Fitting an antibody to a helical face of ribosomal protein bS6

A surface that mixes charged and hydrophobic side chains poses a double problem: a binder has to cover the nonpolar atoms while offering partners to the polar groups it takes out of water. The site here was such a surface, a largely helical face of small ribosomal subunit protein bS6 from Solidesulfovibrio magneticus. The binder was an antibody Fv, numbered sequentially along each chain.

Target sequence: MRKYEALLLLSPELATDNRQEIVENLKGVLERQGTTMLSVDEWGMKDLAYPVQKKTRGHYTRFEFAAPATAIAEFERIVRITDGVMKFITVKLADKYVPEGA

Starting design: VH: QVQLVQSGAEVKKPGASVKVSCKASGYTFTSLRIHWVRQAPGQGLEWMGYINPEDGDTKYAQNFQDRVTMTRDTSISTAYMELSRLRSDDTAVYYCARGMAALPDYAFLKYWGQGTTVTVSS VL: DIVMSQSPSSLSASVGDRVTITCKSSQSVYSEEKKSNVLAWYQQKPGKSPKLLIYWADFRASGVPDRFSGSGSGTDFTLTISSLQPEDFATYYCQQSLSGVTFGQGTKLEIK

Predicted complex (target, then binder):
Amino acid sequence: MRKYEALLLLSPELATDNRQEIVENLKGVLERQGTTMLSVDEWGMKDLAYPVQKKTRGHYTRFEFAAPATAIAEFERIVRITDGVMKFITVKLADKYVPEGA
Amino acid sequence: QVQLVQSGAEVKKPGASVKVSCKASGYTFTSLRIHWVRQAPGQGLEWMGYINPEDGDTKYAQNFQDRVTMTRDTSISTAYMELSRLRSDDTAVYYCARGMAALPDYAFLKYWGQGTTVTVSS
Amino acid sequence: DIVMSQSPSSLSASVGDRVTITCKSSQSVYSEEKKSNVLAWYQQKPGKSPKLLIYWADFRASGVPDRFSGSGSGTDFTLTISSLQPEDFATYYCQQSLSGVTFGQGTKLEIK
């Protein structure tokens, strides 16, 4: 298991409940891949330093999780075909994650 | 909690019309299409069409194009399906349904109403 | 219209069995834009609304047990239940939404 973070930039045009449903769906994609979710952090609506898809604002959501490396490719594939996600990045934070109390 | 609650059962004679309602709650009603699907007794599912509640735009299945009208009232978060010139083979359970917010252009129908039984008999 | 044909129309099976249900479309349901097959599977129990099981041909919906899996591409698709449970006896429908929306005629799965 490796430790990762994913940062998602969601469209400012999404209704709040639709954005929450999308975030829950993407969290579920990770969980079905043998992932341990460590945190889900909503950073909220932010002004962007440059336009993305002609938008000057967007809603940031951060996932922190531990997963097998094979889970990342499938997660990224689903994010790419999810409407409402304008941009994303996945970053490896640690090569090995050992759960507390294992 | 996304919920779709439909109007009660209807009994109609051939040649009449029926209008079924679908009240949505737990999400922004105007943001996602409402689909209508029917099921005759002992038969499979048959898609009838959808409405986009934001602008009222519709798409109807070819078999229903000349008899179905889908409307909505955004002030009460309610979609309607009206089927005219009823025949006995229109006897069915009529469902409203909503797709996934992640995939708004696709009919991956995640949320369903409880169904409305419409019986057409002489 | 894209016609969806399921096979078999019905089958009997026992708890613990592995079951496969097939779905054939009259033309490809593959989206070049999304690089994915626009195909879903639903479960319906008597007197209940359908429940979405699988979307994008192979993706389990949230809350669907791991024993359900989808596969296939283009025109040929399969729903597999790896070890039947008592609650799995139902009717199953495939559905495309690439061009309009059409359902297969259904497959009734009964207890043996």

Nothing was measured in a laboratory; the structures were predicted, and every effect was judged by computation. In the starting model, the heavy chain met the target around Asp17, Asn18, Glu21 and Asp83, while the light chain reached Asn25, Arg32, Ile78, Ile81 and their neighbours. Each variant was built on and compared with the baseline, the best design up to that point.

1. Light K34W + F59Y replaced a lysine that formed a salt bridge with target Asp83 and a phenylalanine that lay against target Val29, Glu74 and Ile78. Predicted binding was greatly reduced, and the starting design remained the baseline. The variant could not be placed reliably on the target, so its contacts offered no explanation, and neither replacement could be blamed alone.

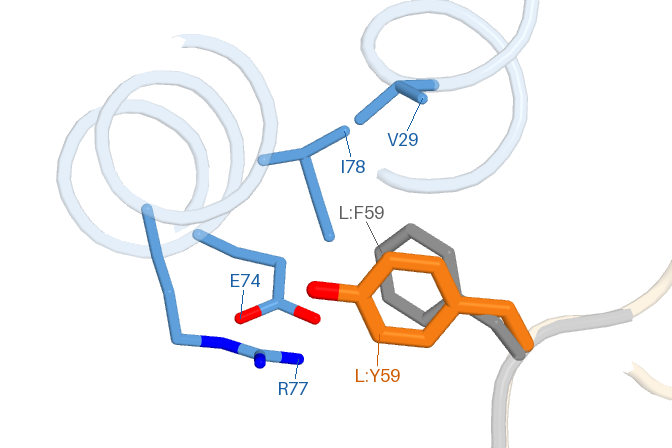
Light F59Y is overlaid on the baseline pose beside target Val29, Glu74, Arg77 and Ile78, with the old side chain gray, the new one orange and target residues blue. Throughout, dashed lines are the polar contacts of just the one model drawn; the description keeps to bonds found in a majority of the models.

2. In heavy M100T + light S36E, the methionine had grazed target Glu21 and Asn25, and the serine had just reached target Arg77 and Ile81. The modelled interaction got stronger, and this became the baseline. Light Glu36 rested against both Arg77 and Ile81 and formed a salt bridge with the arginine, while heavy Thr100 only brushed Glu21. Light Lys34 also gained a hydrogen bond to the Ile81 backbone. The new charge pair was a plausible cause, although it was not tested alone.

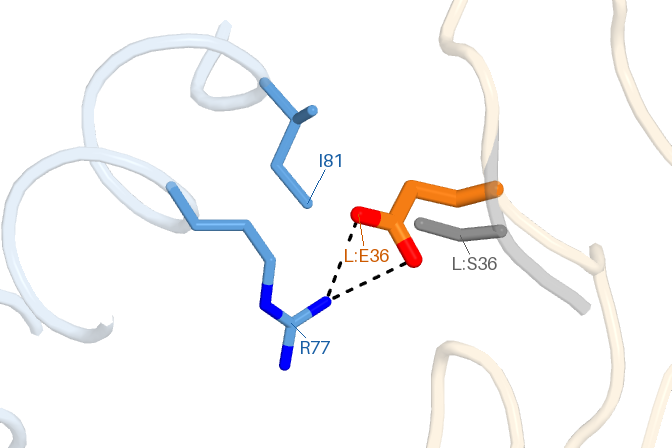
Light S36E is shown with target Arg77 and Ile81.

3. Heavy R98K + T100H altered two neighbours of target Glu21, an arginine paired with its charge and a threonine in faint contact. The result was a far poorer predicted binder and was dropped. Lys98 kept the salt bridge and His100 pressed against target Glu21 and Asn25, but the backbone hydrogen bond from heavy Ala101 to Glu21 disappeared, as did the bond from light Lys34 to target Ile81. Either replacement may have shifted the loop out of register.

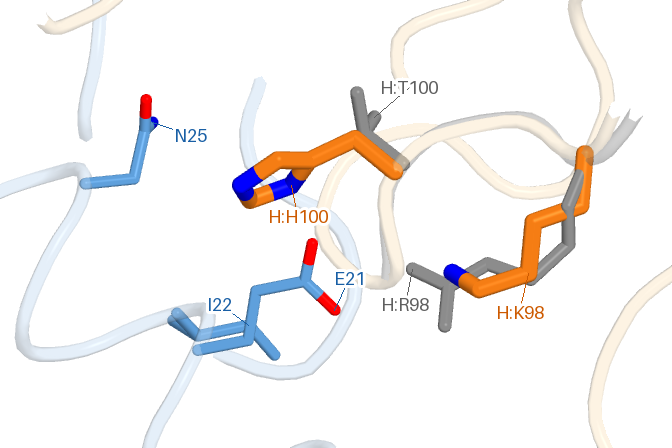
Heavy R98K + T100H appears with target Glu21, Ile22 and Asn25.

4. Heavy A101N enlarged an alanine that sat against target Asn18 and Glu21 and hydrogen-bonded to Glu21 through its backbone. The modelled interaction got much weaker, so the alanine stayed. No dependable pose emerged, but the alanine's close fit suggested too little room for a larger, polar side chain.

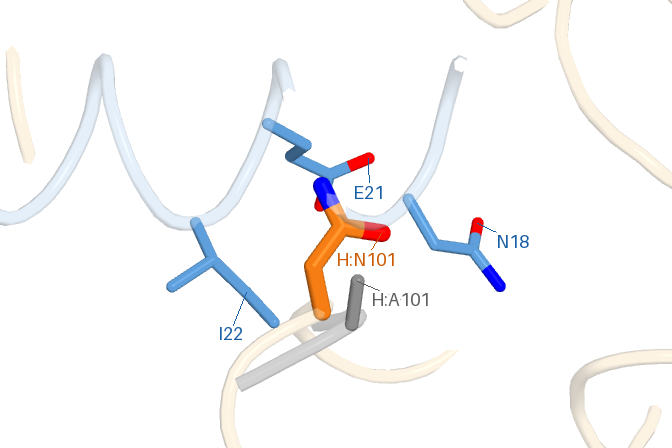
Heavy A101N is overlaid on the baseline pose near target Asn18, Glu21 and Ile22.

5. Heavy L103F + light F59V changed a leucine that skimmed target Ile81 and a phenylalanine that now covered target Val29, Arg32 and Ile78. Predicted binding was greatly improved, and both replacements were carried forward. Heavy Phe103 settled onto target Ile81 and Thr82, light Val59 made only marginal contact with target Glu74, Arg77 and Ile78, and light Arg60 recovered a backbone hydrogen bond to Arg32 that variant 2 had lost. Better hydrophobic cover at one position and less crowding at the other may both have contributed.

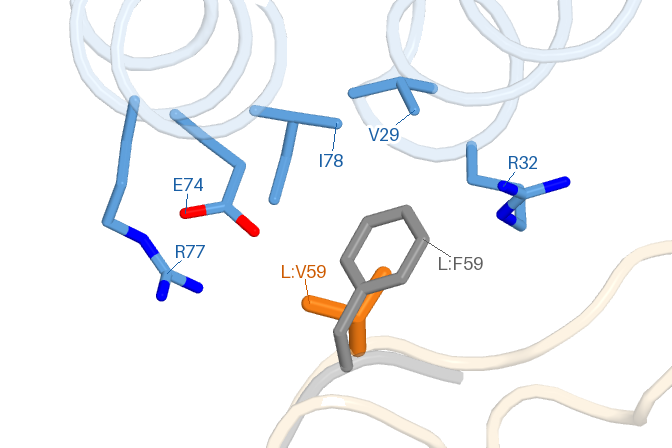
Light F59V is shown among target Val29, Arg32, Glu74, Arg77 and Ile78.

6. Heavy A102Y replaced an alanine whose backbone hydrogen-bonded to that of target Asp83. Predicted binding was essentially unchanged, and the baseline stood. The tyrosine lay against target Glu21, Ile22 and Asn25, where the cost of covering polar groups perhaps cancelled the added packing.

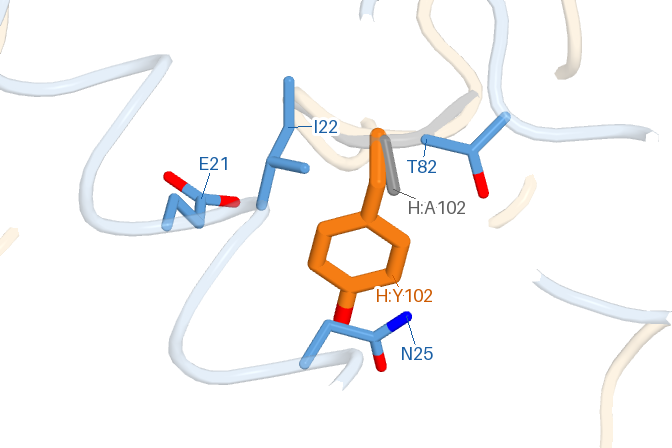
Heavy A102Y appears beside target Glu21, Ile22, Asn25 and Thr82.

7. Heavy S31H + T100H exchanged a serine hydrogen-bonded to target Asn18 and the threonine at the edge of target Glu21. This was a poorer predicted binder and was not kept. His31 leaned on target Ala15 and made no bond to Asn18, His100 hydrogen-bonded to target Asn25, and heavy Lys110 gained a salt bridge with Glu21. The lost serine bond or the bulk of a ring at position 100 may have outweighed these additions.

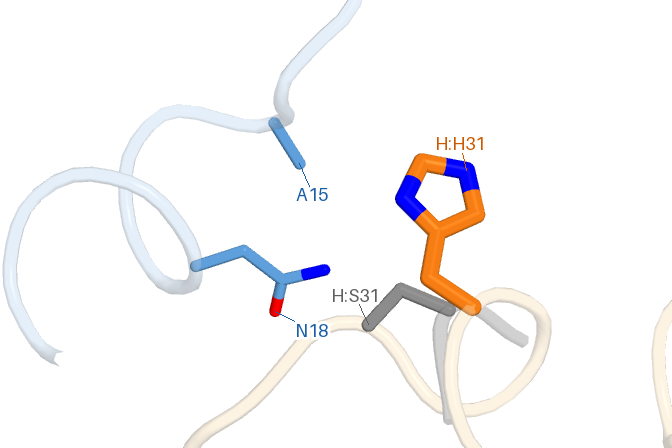
Heavy S31H is shown with target Ala15 and Asn18.

8. Heavy T100M put methionine back in place of the threonine that brushed target Glu21. The modelled interaction got stronger, giving a new baseline. Met100 only grazed target Glu21 and Asn25, so the contacts did little to explain the gain. The result did suggest that variant 2 had owed its advantage to light Glu36.

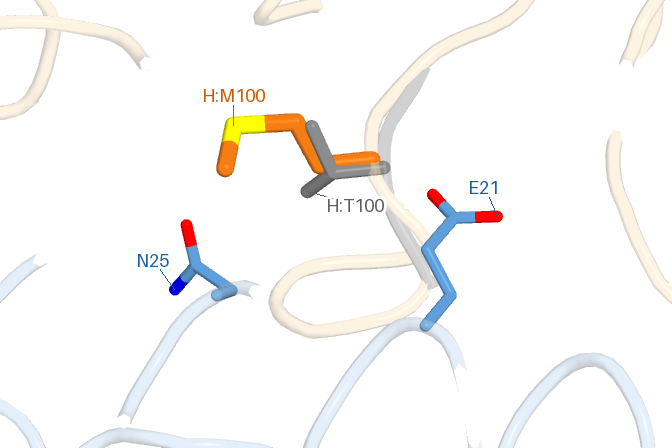
Heavy T100M appears with target Glu21 and Asn25.

9. Heavy Y27V + F103S removed two rings, one just reaching target Asp17 and the other resting on target Ile81 and Thr82. Predicted binding was reduced, and both rings were retained. Val27 remained in faint contact with Asp17, whereas Ser103 had no lasting partner. Uncovering Ile81 seemed the likelier cause, and new contacts elsewhere, including a hydrogen bond from heavy Arg98 to target Asn18, did not compensate.

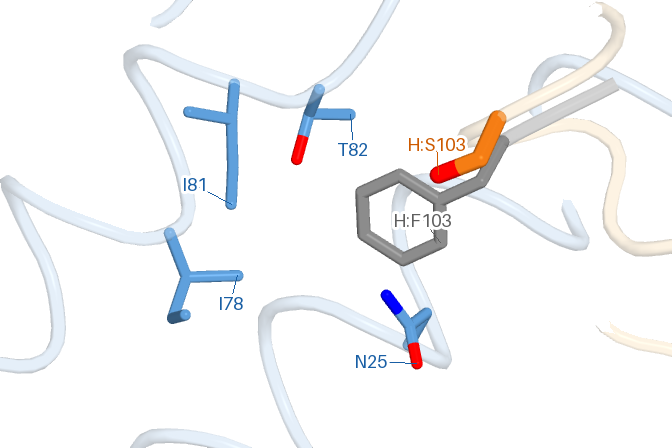
Heavy F103S is shown near target Asn25, Ile78, Ile81 and Thr82.

10. Heavy F103N + light E36W replaced the same phenylalanine and the glutamate that engaged target Arg77 and Ile81. The modelled interaction got weaker, leaving the baseline in place. Asn103 hydrogen-bonded to the Ile81 backbone, Trp36 scarcely reached Arg77, and light Lys34 paired with target Asp83. The loss probably reflected the missing aromatic packing, the missing salt bridge to Arg77, or both.

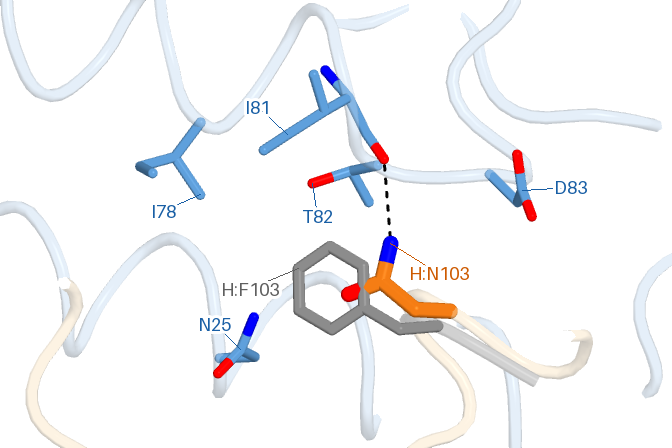
Heavy F103N appears among target Asn25, Ile78, Ile81, Thr82 and Asp83.

11. Heavy D105N + light Y30F involved two residues without persistent target contacts. Predicted binding stayed about level, and neither replacement was adopted. The new side chains were equally detached, and a salt bridge gained between light Lys34 and target Asp83 brought no evident benefit.

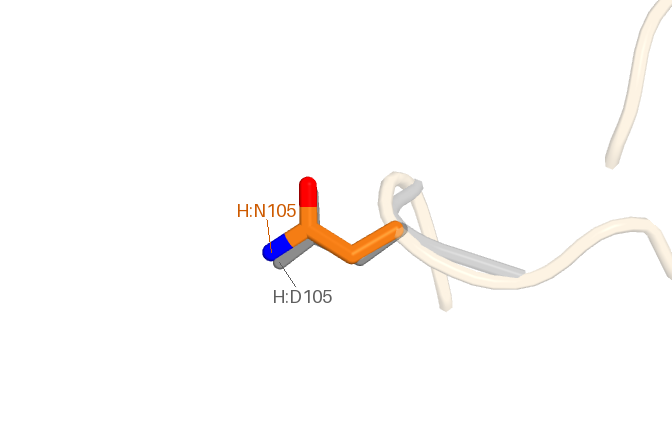
Heavy D105N is shown with no target residue near enough to draw.

12. Light A61D put an acid where alanine had been in glancing contact with target Arg32. The variant was a comparable predicted binder and was set aside. Asp61 hardly touched the arginine and formed no salt bridge, suggesting that opposite charges needed suitable geometry as well as proximity.

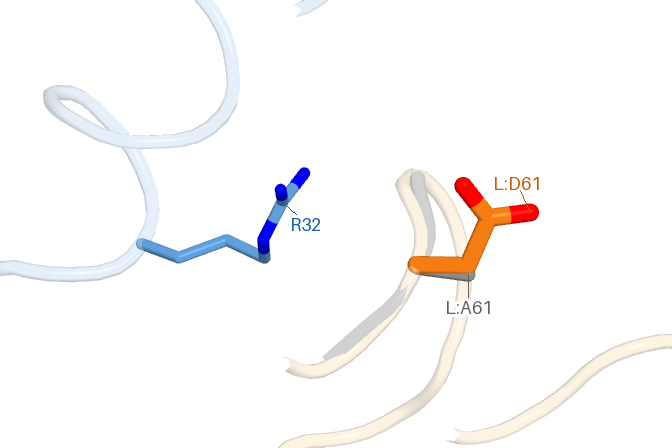
Light A61D appears beside target Arg32.

13. Light V59W enlarged the valine that skirted target Glu74, Arg77 and Ile78. Predicted binding was reduced, so valine stayed. The tryptophan pressed against all three, along with target Val29 and Gln33, and a close approach of like charges between light Asp58 and Glu74 disappeared. These seemingly favourable changes did not explain the outcome, although a poor fit for large rings here would agree with variants 1 and 5.

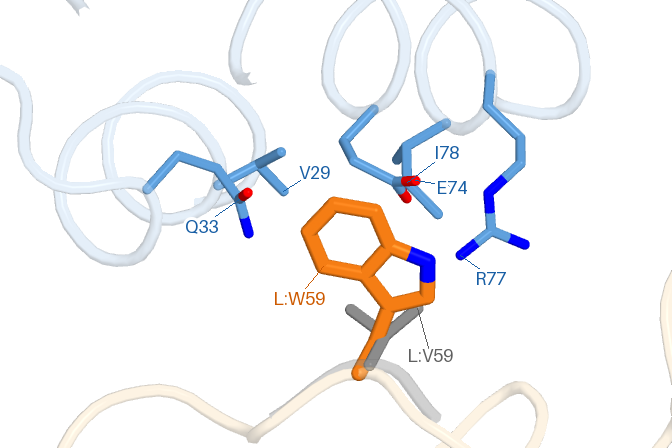
Light V59W is shown among target Val29, Gln33, Glu74, Arg77 and Ile78.

14. Light Y55V + D58S replaced a framework tyrosine hydrogen-bonded to target Asn25 and an aspartate that paired with target Arg77 but lay close to target Glu74. The modelled interaction was about as strong as before, and the baseline was kept. Val55 lost touch with the target, Ser58 only brushed Arg77, and heavy Ala102 came to rest against Asn25. That packing and the relief of repulsion may have offset the lost bonds.

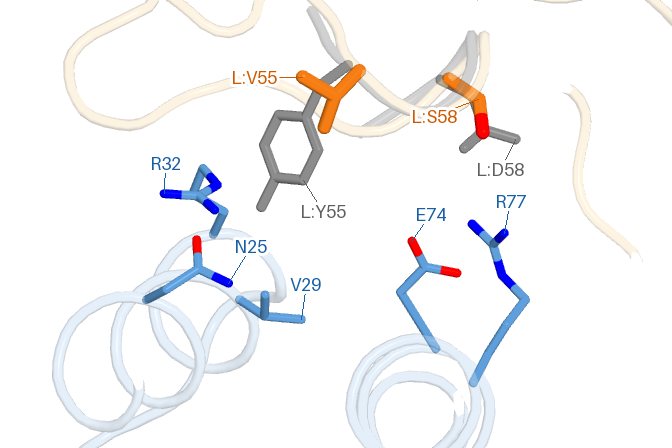
Light Y55V + D58S appears with target Asn25, Val29, Arg32, Glu74 and Arg77.

15. Light S99E added a charge in the third light-chain binding loop, where the serine had no regular target contact. Predicted binding was effectively unchanged, and the replacement was not carried forward. The glutamate also found no partner, presumably because it lay outside the interface.

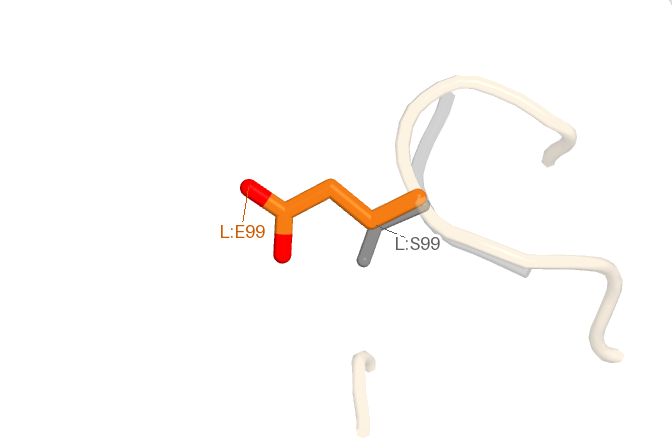
Light S99E is shown with no target residue within drawing range.

The best design overall was variant 8, a far better predicted binder than the start. It differed from the start by heavy L103F + light S36E + light F59V, heavy position 100 having returned to methionine.

Final design: VH: QVQLVQSGAEVKKPGASVKVSCKASGYTFTSLRIHWVRQAPGQGLEWMGYINPEDGDTKYAQNFQDRVTMTRDTSISTAYMELSRLRSDDTAVYYCARGMAAFPDYAFLKYWGQGTTVTVSS VL: DIVMSQSPSSLSASVGDRVTITCKSSQSVYSEEKKENVLAWYQQKPGKSPKLLIYWADVRASGVPDRFSGSGSGTDFTLTISSLQPEDFATYYCQQSLSGVTFGQGTKLEIK

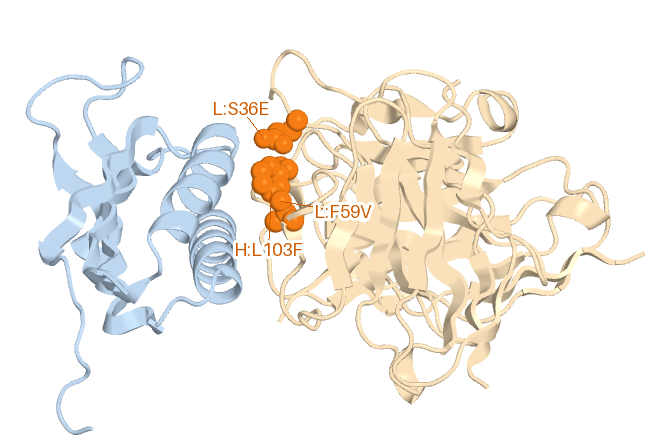
The whole final complex is shown with the target pale blue, the binder pale orange and the side chains that differ from the start as orange spheres.

The predictions favoured a binder that covered target Ile81 and paired with the charges near it. That meant an aromatic ring at heavy 103 over Ile81 and Thr82, supported by light Trp56 and Lys34, an acid at light 36 facing target Arg77, and a compact side chain at light 59. The preferences at heavy 103 and light 36 were inferred from paired replacements. Along target Asp17, Asn18 and Glu21, the models favoured a small alanine at heavy 101 and methionine at heavy 100, with the polar contacts of heavy Thr28, Ser31 and Arg98 left intact.

The clearest things to avoid were asparagine at heavy 101 and tryptophan at light 59, each of which reduced predicted binding on its own. Histidine at heavy 100 and small polar residues at heavy 103 appeared only in poorer predicted binders, though always with a second replacement. Charges added at the margins made little difference, and a side chain that touched more of the target did not reliably strengthen the modelled interaction.